Side-chain replacements in a nanobody directed at a bacterial DUF4440 domain-containing protein

The target is a DUF4440 domain-containing protein from bacteria: MTQSILIDGPRLAGFLALETQVWEALVAGDPEADSRMLTEDFLGVYPSGFSGKTGHCDQLKNGPVMAGYRLSDAQLRIISPDAVLLSYRAAYLPSGTTAWKSMLISSLWENSAEGWRNSFSQDTPEFTAAPECPPEHG

The starting binder is a nanobody, numbered sequentially rather than by an antibody scheme: EVQLVESGGGLVQPGGSLTLSCAASGSTISYYRVAWYRQAPGKKRELVAGITSEGSTYYADSVKGRFTISRDNAKNSVYLQMNSLRAEDTAVYYCAVHLNIYADDLHWGQGTLVTVSS

This is the structural model for those sequences.
Amino acid sequence: MTQSILIDGPRLAGFLALETQVWEALVAGDPEADSRMLTEDFLGVYPSGFSGKTGHCDQLKNGPVMAGYRLSDAQLRIISPDAVLLSYRAAYLPSGTTAWKSMLISSLWENSAEGWRNSFSQDTPEFTAAPECPPEHG
Amino acid sequence: EVQLVESGGGLVQPGGSLTLSCAASGSTISYYRVAWYRQAPGKKRELVAGITSEGSTYYADSVKGRFTISRDNAKNSVYLQMNSLRAEDTAVYYCAVHLNIYADDLHWGQGTLVTVSS
């Protein structure tokens, strides 16, 4: 049995746009915009540890946590009509740092009466230097 | 930038108690996970206890039931109450904060020495 995996098209573009709204909240330092994209039971799995919705949003209360980002190599796994797994590469520059980093991210988006929200995200650090040229500034 | 200053270390006999303090300036640390680490001579720095912005706490198995982490957000400070101290608790204790989930760097204090000796 082969699950549906999309590497282009409007479904993938749509969920990548939702994911991008989270990234834009991180860049803007906007905890309310971040909060609107996450479920109440959100779980983030990061090298720094587990974080819930409150921790994810509260980190923004002293300002942005990202200075720039570039997303690439996105894939969308359709799990059900109401659940999809978006996986992608992120080149990113944490606020207050000078070296671009890279990670592979899987984000679970779930649909409810309130719309699509991110319920789970896991970051896997990429150990090799980003193979792309330096980002154009995100 | 954030500055973390630990205090409260000293010499104490086995079975005794100490309270360590971590006072922060330059940033509001109530929004972040804060943790205590310790490093005994010849050993790697190890996590002792942590407290999330939501108030959830975590402890190393070796200190569960004896140590309590807490925070006082009005004072921008985090505390480690250490009870029933043992010789193996002897170490330099550091507080640390992740100001950014996505940055690998912890911001560290200077450390405070705890010596448990009879």
């Amino acid at each position: 049995m082969t699950q549906s995996i999309l590497i282009d098209g409007p479904r993938l573009a749509g969920f990548l746009a939702l994911e991008t709204q989270v990234w834009e909240a991180l860049v803007a330092g906007d905890p309310e915009a971040d909060s609107r994209m996450l479920t109440e039971d959100f779980l983030g799995v990061y090298p720094s540890g587990f974080s819930g919705k409150t921790g994810h949003c509260d980190q923004l209360k002293n300002g942005p946590v990202m200075a720039g980002y570039r997303l690439s190599d996105a894939q969308l796994r359709i799990i059900s009509p109401d659940a999809v797994l978006l996986s992608y590469r992120a080149a990113y520059l944490p606020s207050g740092t000078t070296a671009w980093k890279s990670m592979l991210i899987s984000s679970l988006w779930e649909n409810s009466a309130e719309g699509w929200r991110n319920s789970f995200s896991q970051d896997t650090p990429e150990f090799t230097a980003a193979p792309e040229c330096p980002p154009e500034h995100g | 930038e954030v500055q973390l200053v630990e205090s409260g270390g000293g010499l104490v006999q086995p079975g005794g108690s100490l309270t360590l303090s971590c006072a922060a300036s330059g940033s509001t640390i109530s929004y972040y996970r804060v943790a205590w680490y310790r490093q005994a001579p010849g050993k790697k720095r190890e996590l002792v206890a942590g407290i999330t912005s939501e108030g959830s706490t975590y402890y190393a198995d070796s200190v569960k039931g004896r140590f309590t982490i807490s925070r006082d957000n009005a004072k921008n400070s985090v505390y480690l109450q250490m009870n029933s101290l043992r010789a193996e608790d002897t170490a330099v204790y550091y507080c640390a904060v992740h100001l950014n989930i996505y940055a690998d760097d912890l911001h560290w204090g200077q450390g405070t020495l705890v010596t448990v000796s009879s």

Every structure and binding outcome described here is computed, and none has been measured.

1. The variant T28Y+D104K is predicted to bind more loosely than the starting design, which remains the incumbent. Before the change, the backbone of binder T28 in CDR1 hydrogen-bonds to target N62, and binder D104 in CDR3 forms a salt bridge with target K101. The variant cannot be placed reliably on the target. Repulsion between two lysines is a plausible cause, but the step does not separate the two replacements.

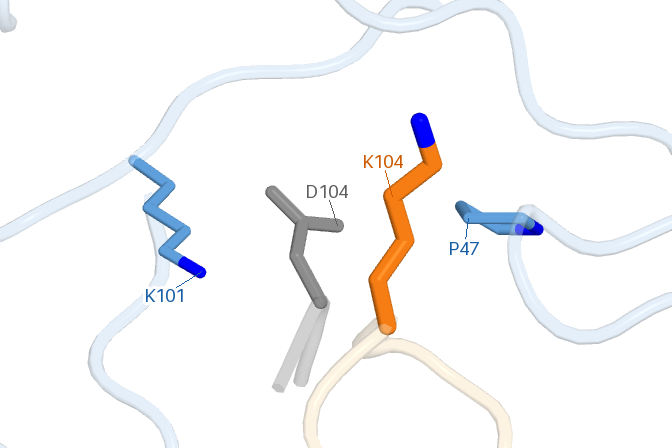
D104K near target P47 and K101, with the old side chain in gray, the new one in orange and target residues in blue. These views use one predicted model apiece and draw its polar contacts as dashes; the description keeps to bonds found in a majority of the models.

2. On this prediction, A103S would make binding stronger. The CDR3 alanine only grazes target P94 and K101, whereas serine hydrogen-bonds to K101, which suggests that a small polar group suits this spot. The salt bridge to that lysine passes from binder D104 to D105. Binder I101 and Y102 also gain contacts with target H56 and Q59 respectively, although the loop's packing against target V65 is lost. A103S is carried forward.

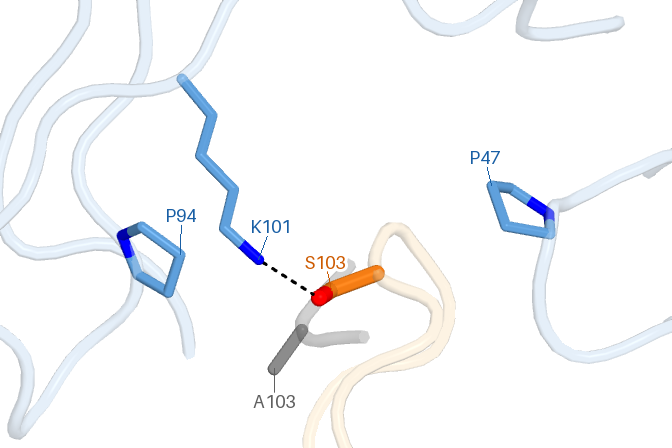
A103S beside target P47, P94 and K101.

3. The next replacement is S27D, and predicted binding worsens. In the incumbent, this CDR1 serine hydrogen-bonds to target N62; with aspartate, no dependable arrangement of the complex emerges. Aspartate adds a charge and cannot ordinarily donate a hydrogen bond, but there are no new contacts to show whether either matters. S27 stays.

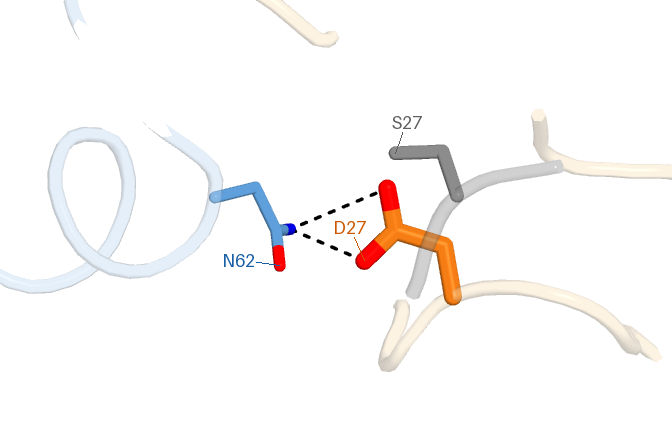
S27D shown with target N62.

4. With T28H, the binder is expected to grip the target about as well as before. Position 28 bonds to target N62 through its backbone, and histidine preserves that bond, which probably explains the tolerance. The neighbouring hydrogen bond from binder S27 to N62 disappears at little apparent cost. The incumbent is unchanged.

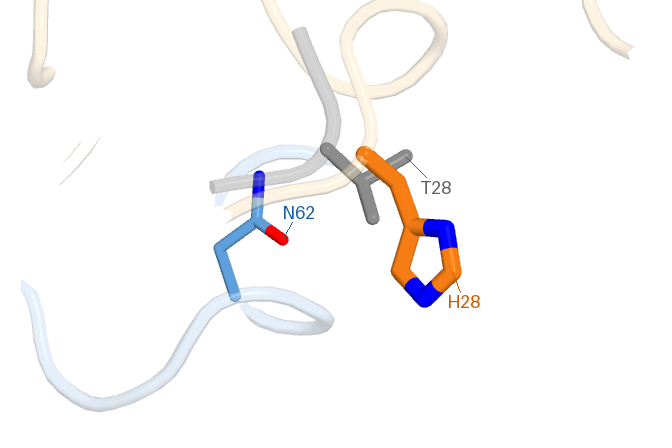
T28H alongside target N62.

5. The Y31G variant is modelled as a looser binder than the incumbent and is set aside. The CDR1 tyrosine lies against D58, K61 and N62 on a target helix, while the glycine variant has no well-defined placement. Removing the ring takes away a broad packing surface and may also make the loop more flexible.

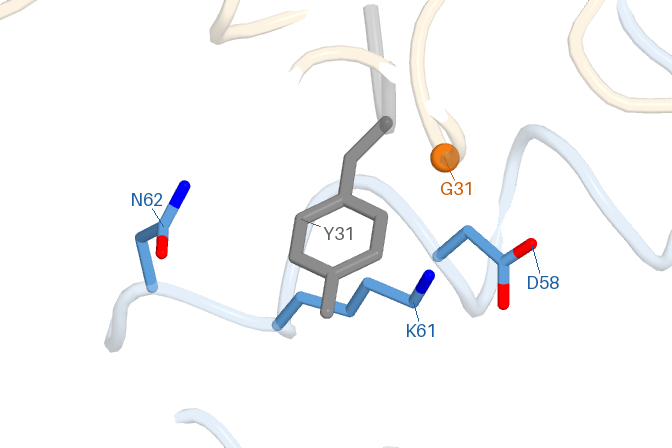
Y31G facing target D58, K61 and N62.

6. By this calculation, E54D would leave binding essentially the same. The CDR2 glutamate rests against target T54 and hydrogen-bonds to the backbone of target G55. Aspartate, one methylene shorter, keeps the packing but loses the bond, which therefore seems to contribute little. The incumbent keeps E54.

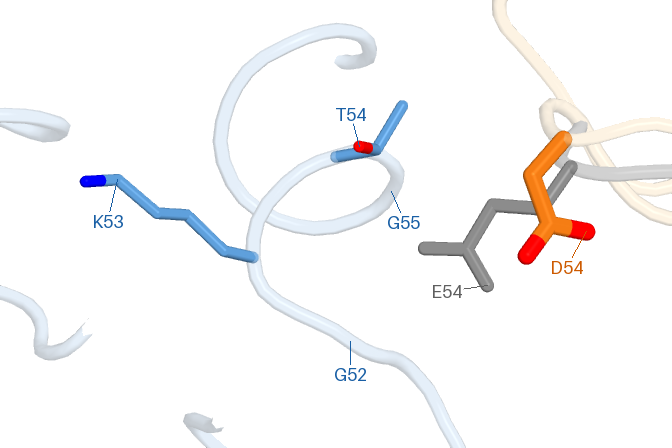
E54D with target G52, K53, T54 and G55.

7. For I101P, the computed consequence is weaker binding. The CDR3 isoleucine packs against target Y46, H56 and Q59, and its backbone hydrogen-bonds to target S48 and Q59. Proline retains only the packing on Q59, plausibly because it lacks an amide hydrogen and constrains the backbone. Several CDR1 contacts with target N62 also vanish, and new packing on target S51 and V65 evidently does not compensate. I101 is retained.

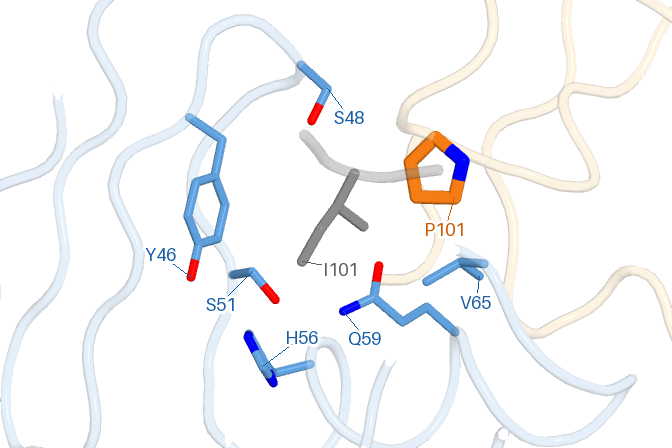
I101P among target Y46, S48, H56 and Q59.

8. With Y32L, the binder is predicted to hold the target better, and the replacement joins the incumbent. The CDR1 tyrosine packs against target Q59 and N62 and hydrogen-bonds to the latter, whereas leucine only brushes N62. Binder S27 also loses its bond to N62, while binder E54 gains packing on target G55. These contacts do not readily explain the gain, though a smaller side chain may let the loops settle more comfortably.

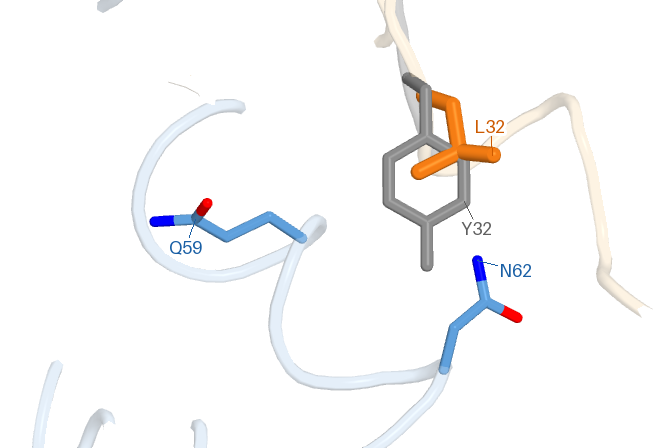
Y32L next to target Q59 and N62.

9. The variant Y31G+S53H is computed to bind far more loosely than the incumbent and is dropped. Beforehand, binder Y31 packs against target D58 and K61, and binder S53 in CDR2 lies just within reach of target G55 and D58. Afterwards, the binding geometry is too uncertain to read. Y31G is already unfavourable alone in step 5, but the incumbent has since changed, so the histidine's share is unknown.

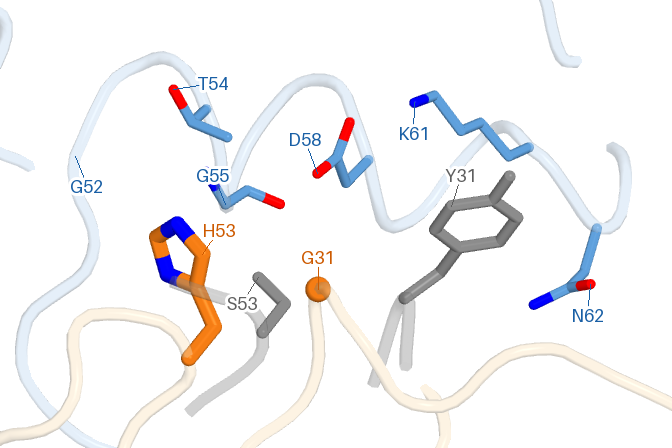
Y31G+S53H with target G55, D58, K61 and N62.

10. On this prediction, Y31R would make binding much weaker, so the tyrosine stays. Its packing against target D58 and K61 gives way to a complex with no trustworthy orientation. Arginine could in principle pair with D58, but it also brings a positive charge near K61 and substitutes a flexible chain for a rigid ring. Either feature may be costly.

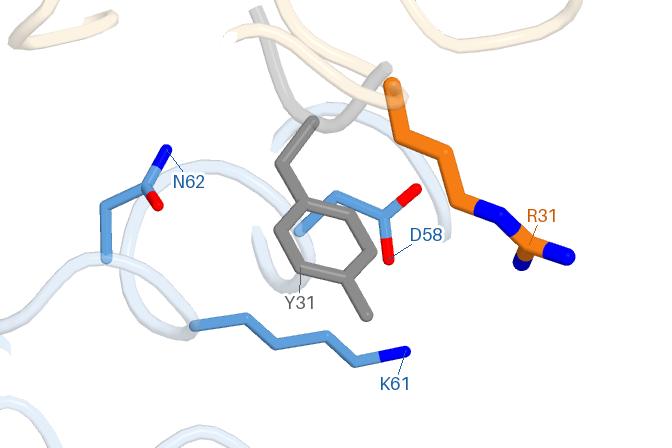
Y31R, with the variant laid onto the earlier design's pose, near target D58, K61 and N62.

11. This step concerns E54D+D104G, and predicted binding improves. Binder position 54 keeps its packing on target T54 but gives up its contacts with target G52 and G55. Binder position 104 only skims target P47, before and after. Elsewhere, binder S53 gains a hydrogen bond and packing with target D58, and binder S103 packs against target K101. The neutral result for E54D in step 6 points toward the glycine or the combination, but D104G is not tested alone. Both replacements are carried forward.

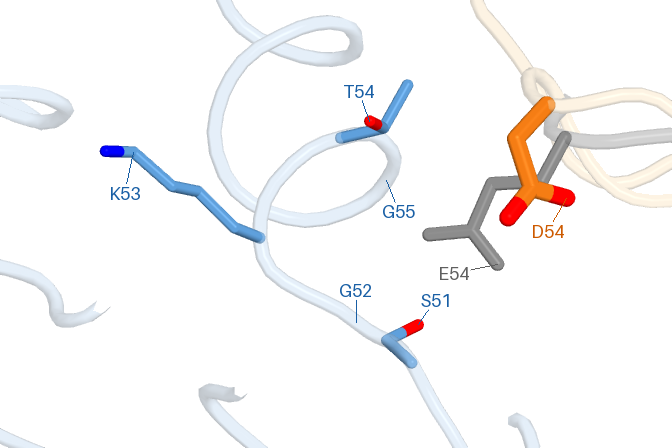
E54D beside target S51, G52, K53, T54 and G55.

12. With N100G, the modelled grip on the target is far worse. The CDR3 asparagine hydrogen-bonds to the backbone of target V65, whereas glycine makes only glancing contact with target S48 and Q59. Binder S103 also loses its packing on target K101, although binder Y31 and Y102 gain some packing. The size of the loss suggests that asparagine helps hold the loop in shape, beyond supplying one bond. The incumbent stands.

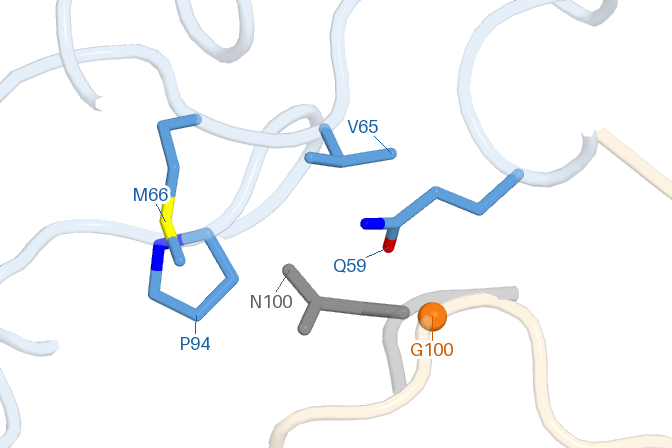
N100G with target Q59, V65, M66 and P94.

13. The variant R33A+N100Y is expected to be a much looser binder than the incumbent. Binder R33 in CDR1 hydrogen-bonds to the backbone of target S48 and F50 and packs against S48 and G49; alanine scarcely reaches S48. Tyrosine at binder position 100 exchanges the bond to target V65 for packing on target P94. The nanobody shifts, losing hydrogen bonds to target N62 and D58. Either the missing arginine or the added bulk could be responsible, and neither replacement is kept.

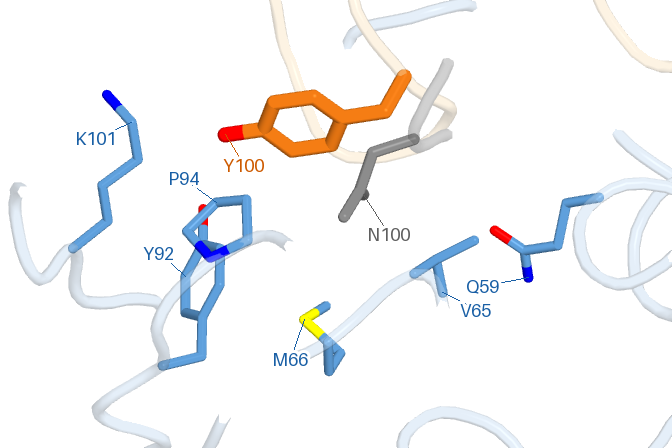
N100Y among target V65, M66, Y92, P94 and K101.

14. As modelled, L32Y+Y102V would weaken binding greatly, and the pair is discarded. Binder Y102 in CDR3 nestles among target L26, Y46, H56, M66 and M103 and hydrogen-bonds to H56 and Q59. Valine reaches only Y46, M66 and M103 and makes neither bond, so it probably underfills this largely hydrophobic pocket. Binder Y32 regains its contacts with target Q59 and N62, but it also reverses a favourable replacement, so the loss cannot be assigned to valine alone.

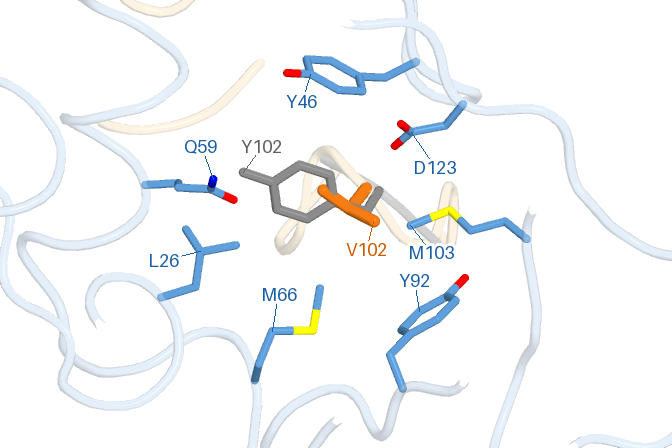
Y102V surrounded by target L26, Y46, Q59, M66 and M103.

15. In the case of Y31V, predicted binding worsens sharply, and the incumbent holds. Valine still packs against target D58 and K61, and the only loss elsewhere is between binder R33 and target G49. The contacts hardly account for so large an effect. A short, branched side chain may simply cover the helix less well than an aromatic ring.

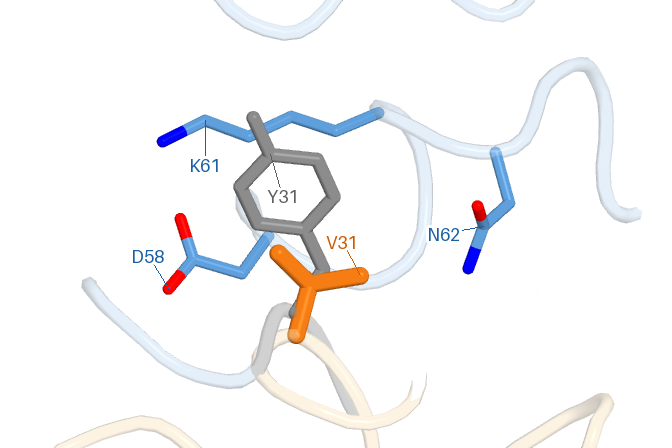
Y31V opposite target D58, K61 and N62.

16. With Y31D, the binder is computed to hold the target far less well. In place of the tyrosine's packing, aspartate forms a salt bridge with target K61 but sits close to the like charge of target D58. Binder R33 loses its hold on target S48 and G49, although binder L32 and I101 gain contacts. Together with glycine, arginine and valine, this result suggests that the site prefers a large, uncharged ring. Y31 remains.

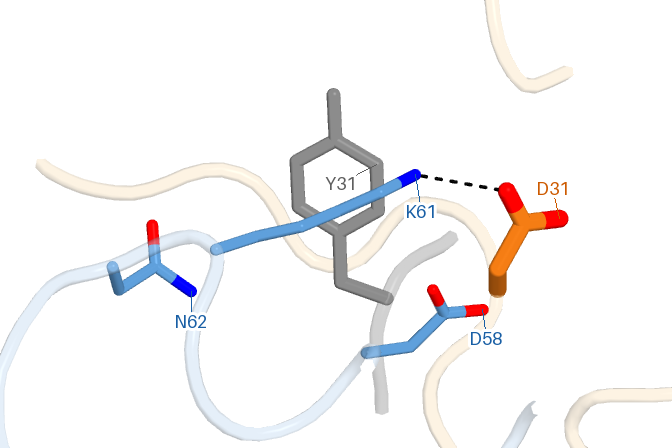
Y31D near target D58, K61 and N62.

17. The S53R variant is predicted to bind much more loosely than the incumbent and is not adopted. Serine hydrogen-bonds to and packs against target D58; arginine forms a salt bridge with it and packs on both D58 and target T54. However, binder D54 loses its packing on T54, and binder R33 its packing on target S48 and G49. The long side chain may displace its neighbours at a cost that the salt bridge cannot repay.

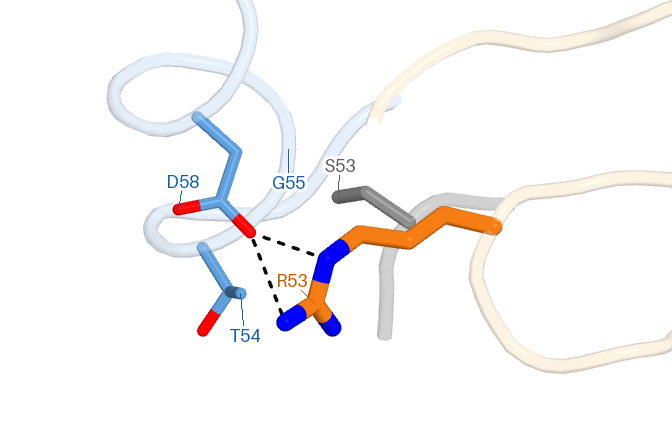
S53R with target T54, G55 and D58.

18. On this prediction, H98Y would strengthen binding, and it enters the incumbent. Both rings pack against target S48 from CDR3. Binder N100 now packs on target V65 instead of bonding to its backbone, and binder Y102 loses packing on target H56 while keeping the hydrogen bond. The larger ring may fit the target loop better, although the contacts do not establish a cause.

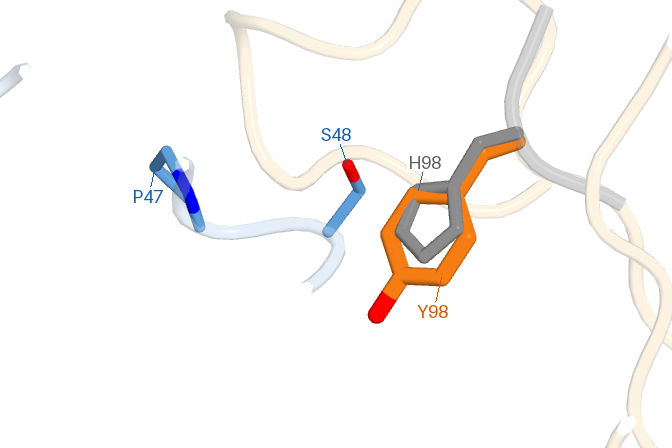
H98Y beside target P47 and S48.

The best design overall carries Y32L+E54D+H98Y+A103S+D104G, has a confidently modelled interface and is predicted to bind far better than the starting nanobody: EVQLVESGGGLVQPGGSLTLSCAASGSTISYLRVAWYRQAPGKKRELVAGITSDGSTYYADSVKGRFTISRDNAKNSVYLQMNSLRAEDTAVYYCAVYLNIYSGDLHWGQGTLVTVSS

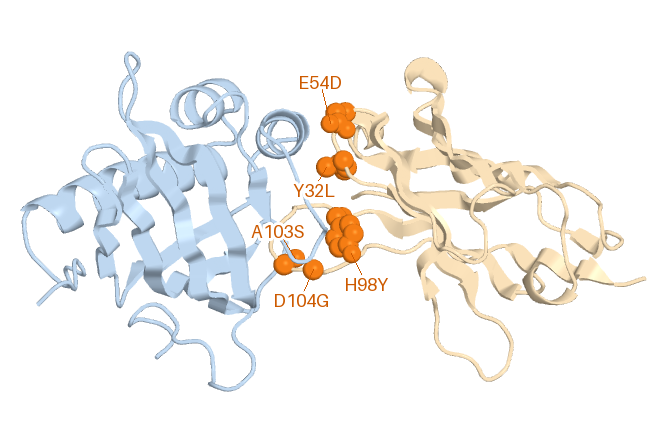
The final complex, with the target in pale blue, the binder in pale orange and side chains that differ from the start as orange spheres.

The predictions favour a binder whose CDR3 fills the surface around target Y46, H56 and Q59. Binder I101 supplies hydrophobic packing and backbone hydrogen bonds, while binder Y102 combines polar bonds with a ring that reaches target L26, M66 and M103. Around this core, they prefer tyrosine at binder position 98, against target S48, and asparagine at 100, against target V65. Target K101 is met by a small polar residue at binder position 103 and an acid at 105, leaving the acid at 104 dispensable.

In CDR1, the clearest preference is for tyrosine at 31, lying across target D58 and K61. Leucine is favoured over tyrosine at 32, and R33 appears to anchor the backbone of the target loop from S48 to F50, although it is never replaced alone. In CDR2, a small hydrogen-bonding residue at 53 suits target D58. Binder position 54 accepts either acid, and 28 accepts threonine or histidine.

The predictions argue against a small or charged residue at binder position 31, aspartate at 27, arginine at 53, glycine at 100 and proline at 101. Shortening R33 or Y102 also looks unfavourable, on the evidence of paired replacements only. A new salt bridge is no guarantee of better predicted binding on this target, particularly when neighbouring contacts are lost along the way.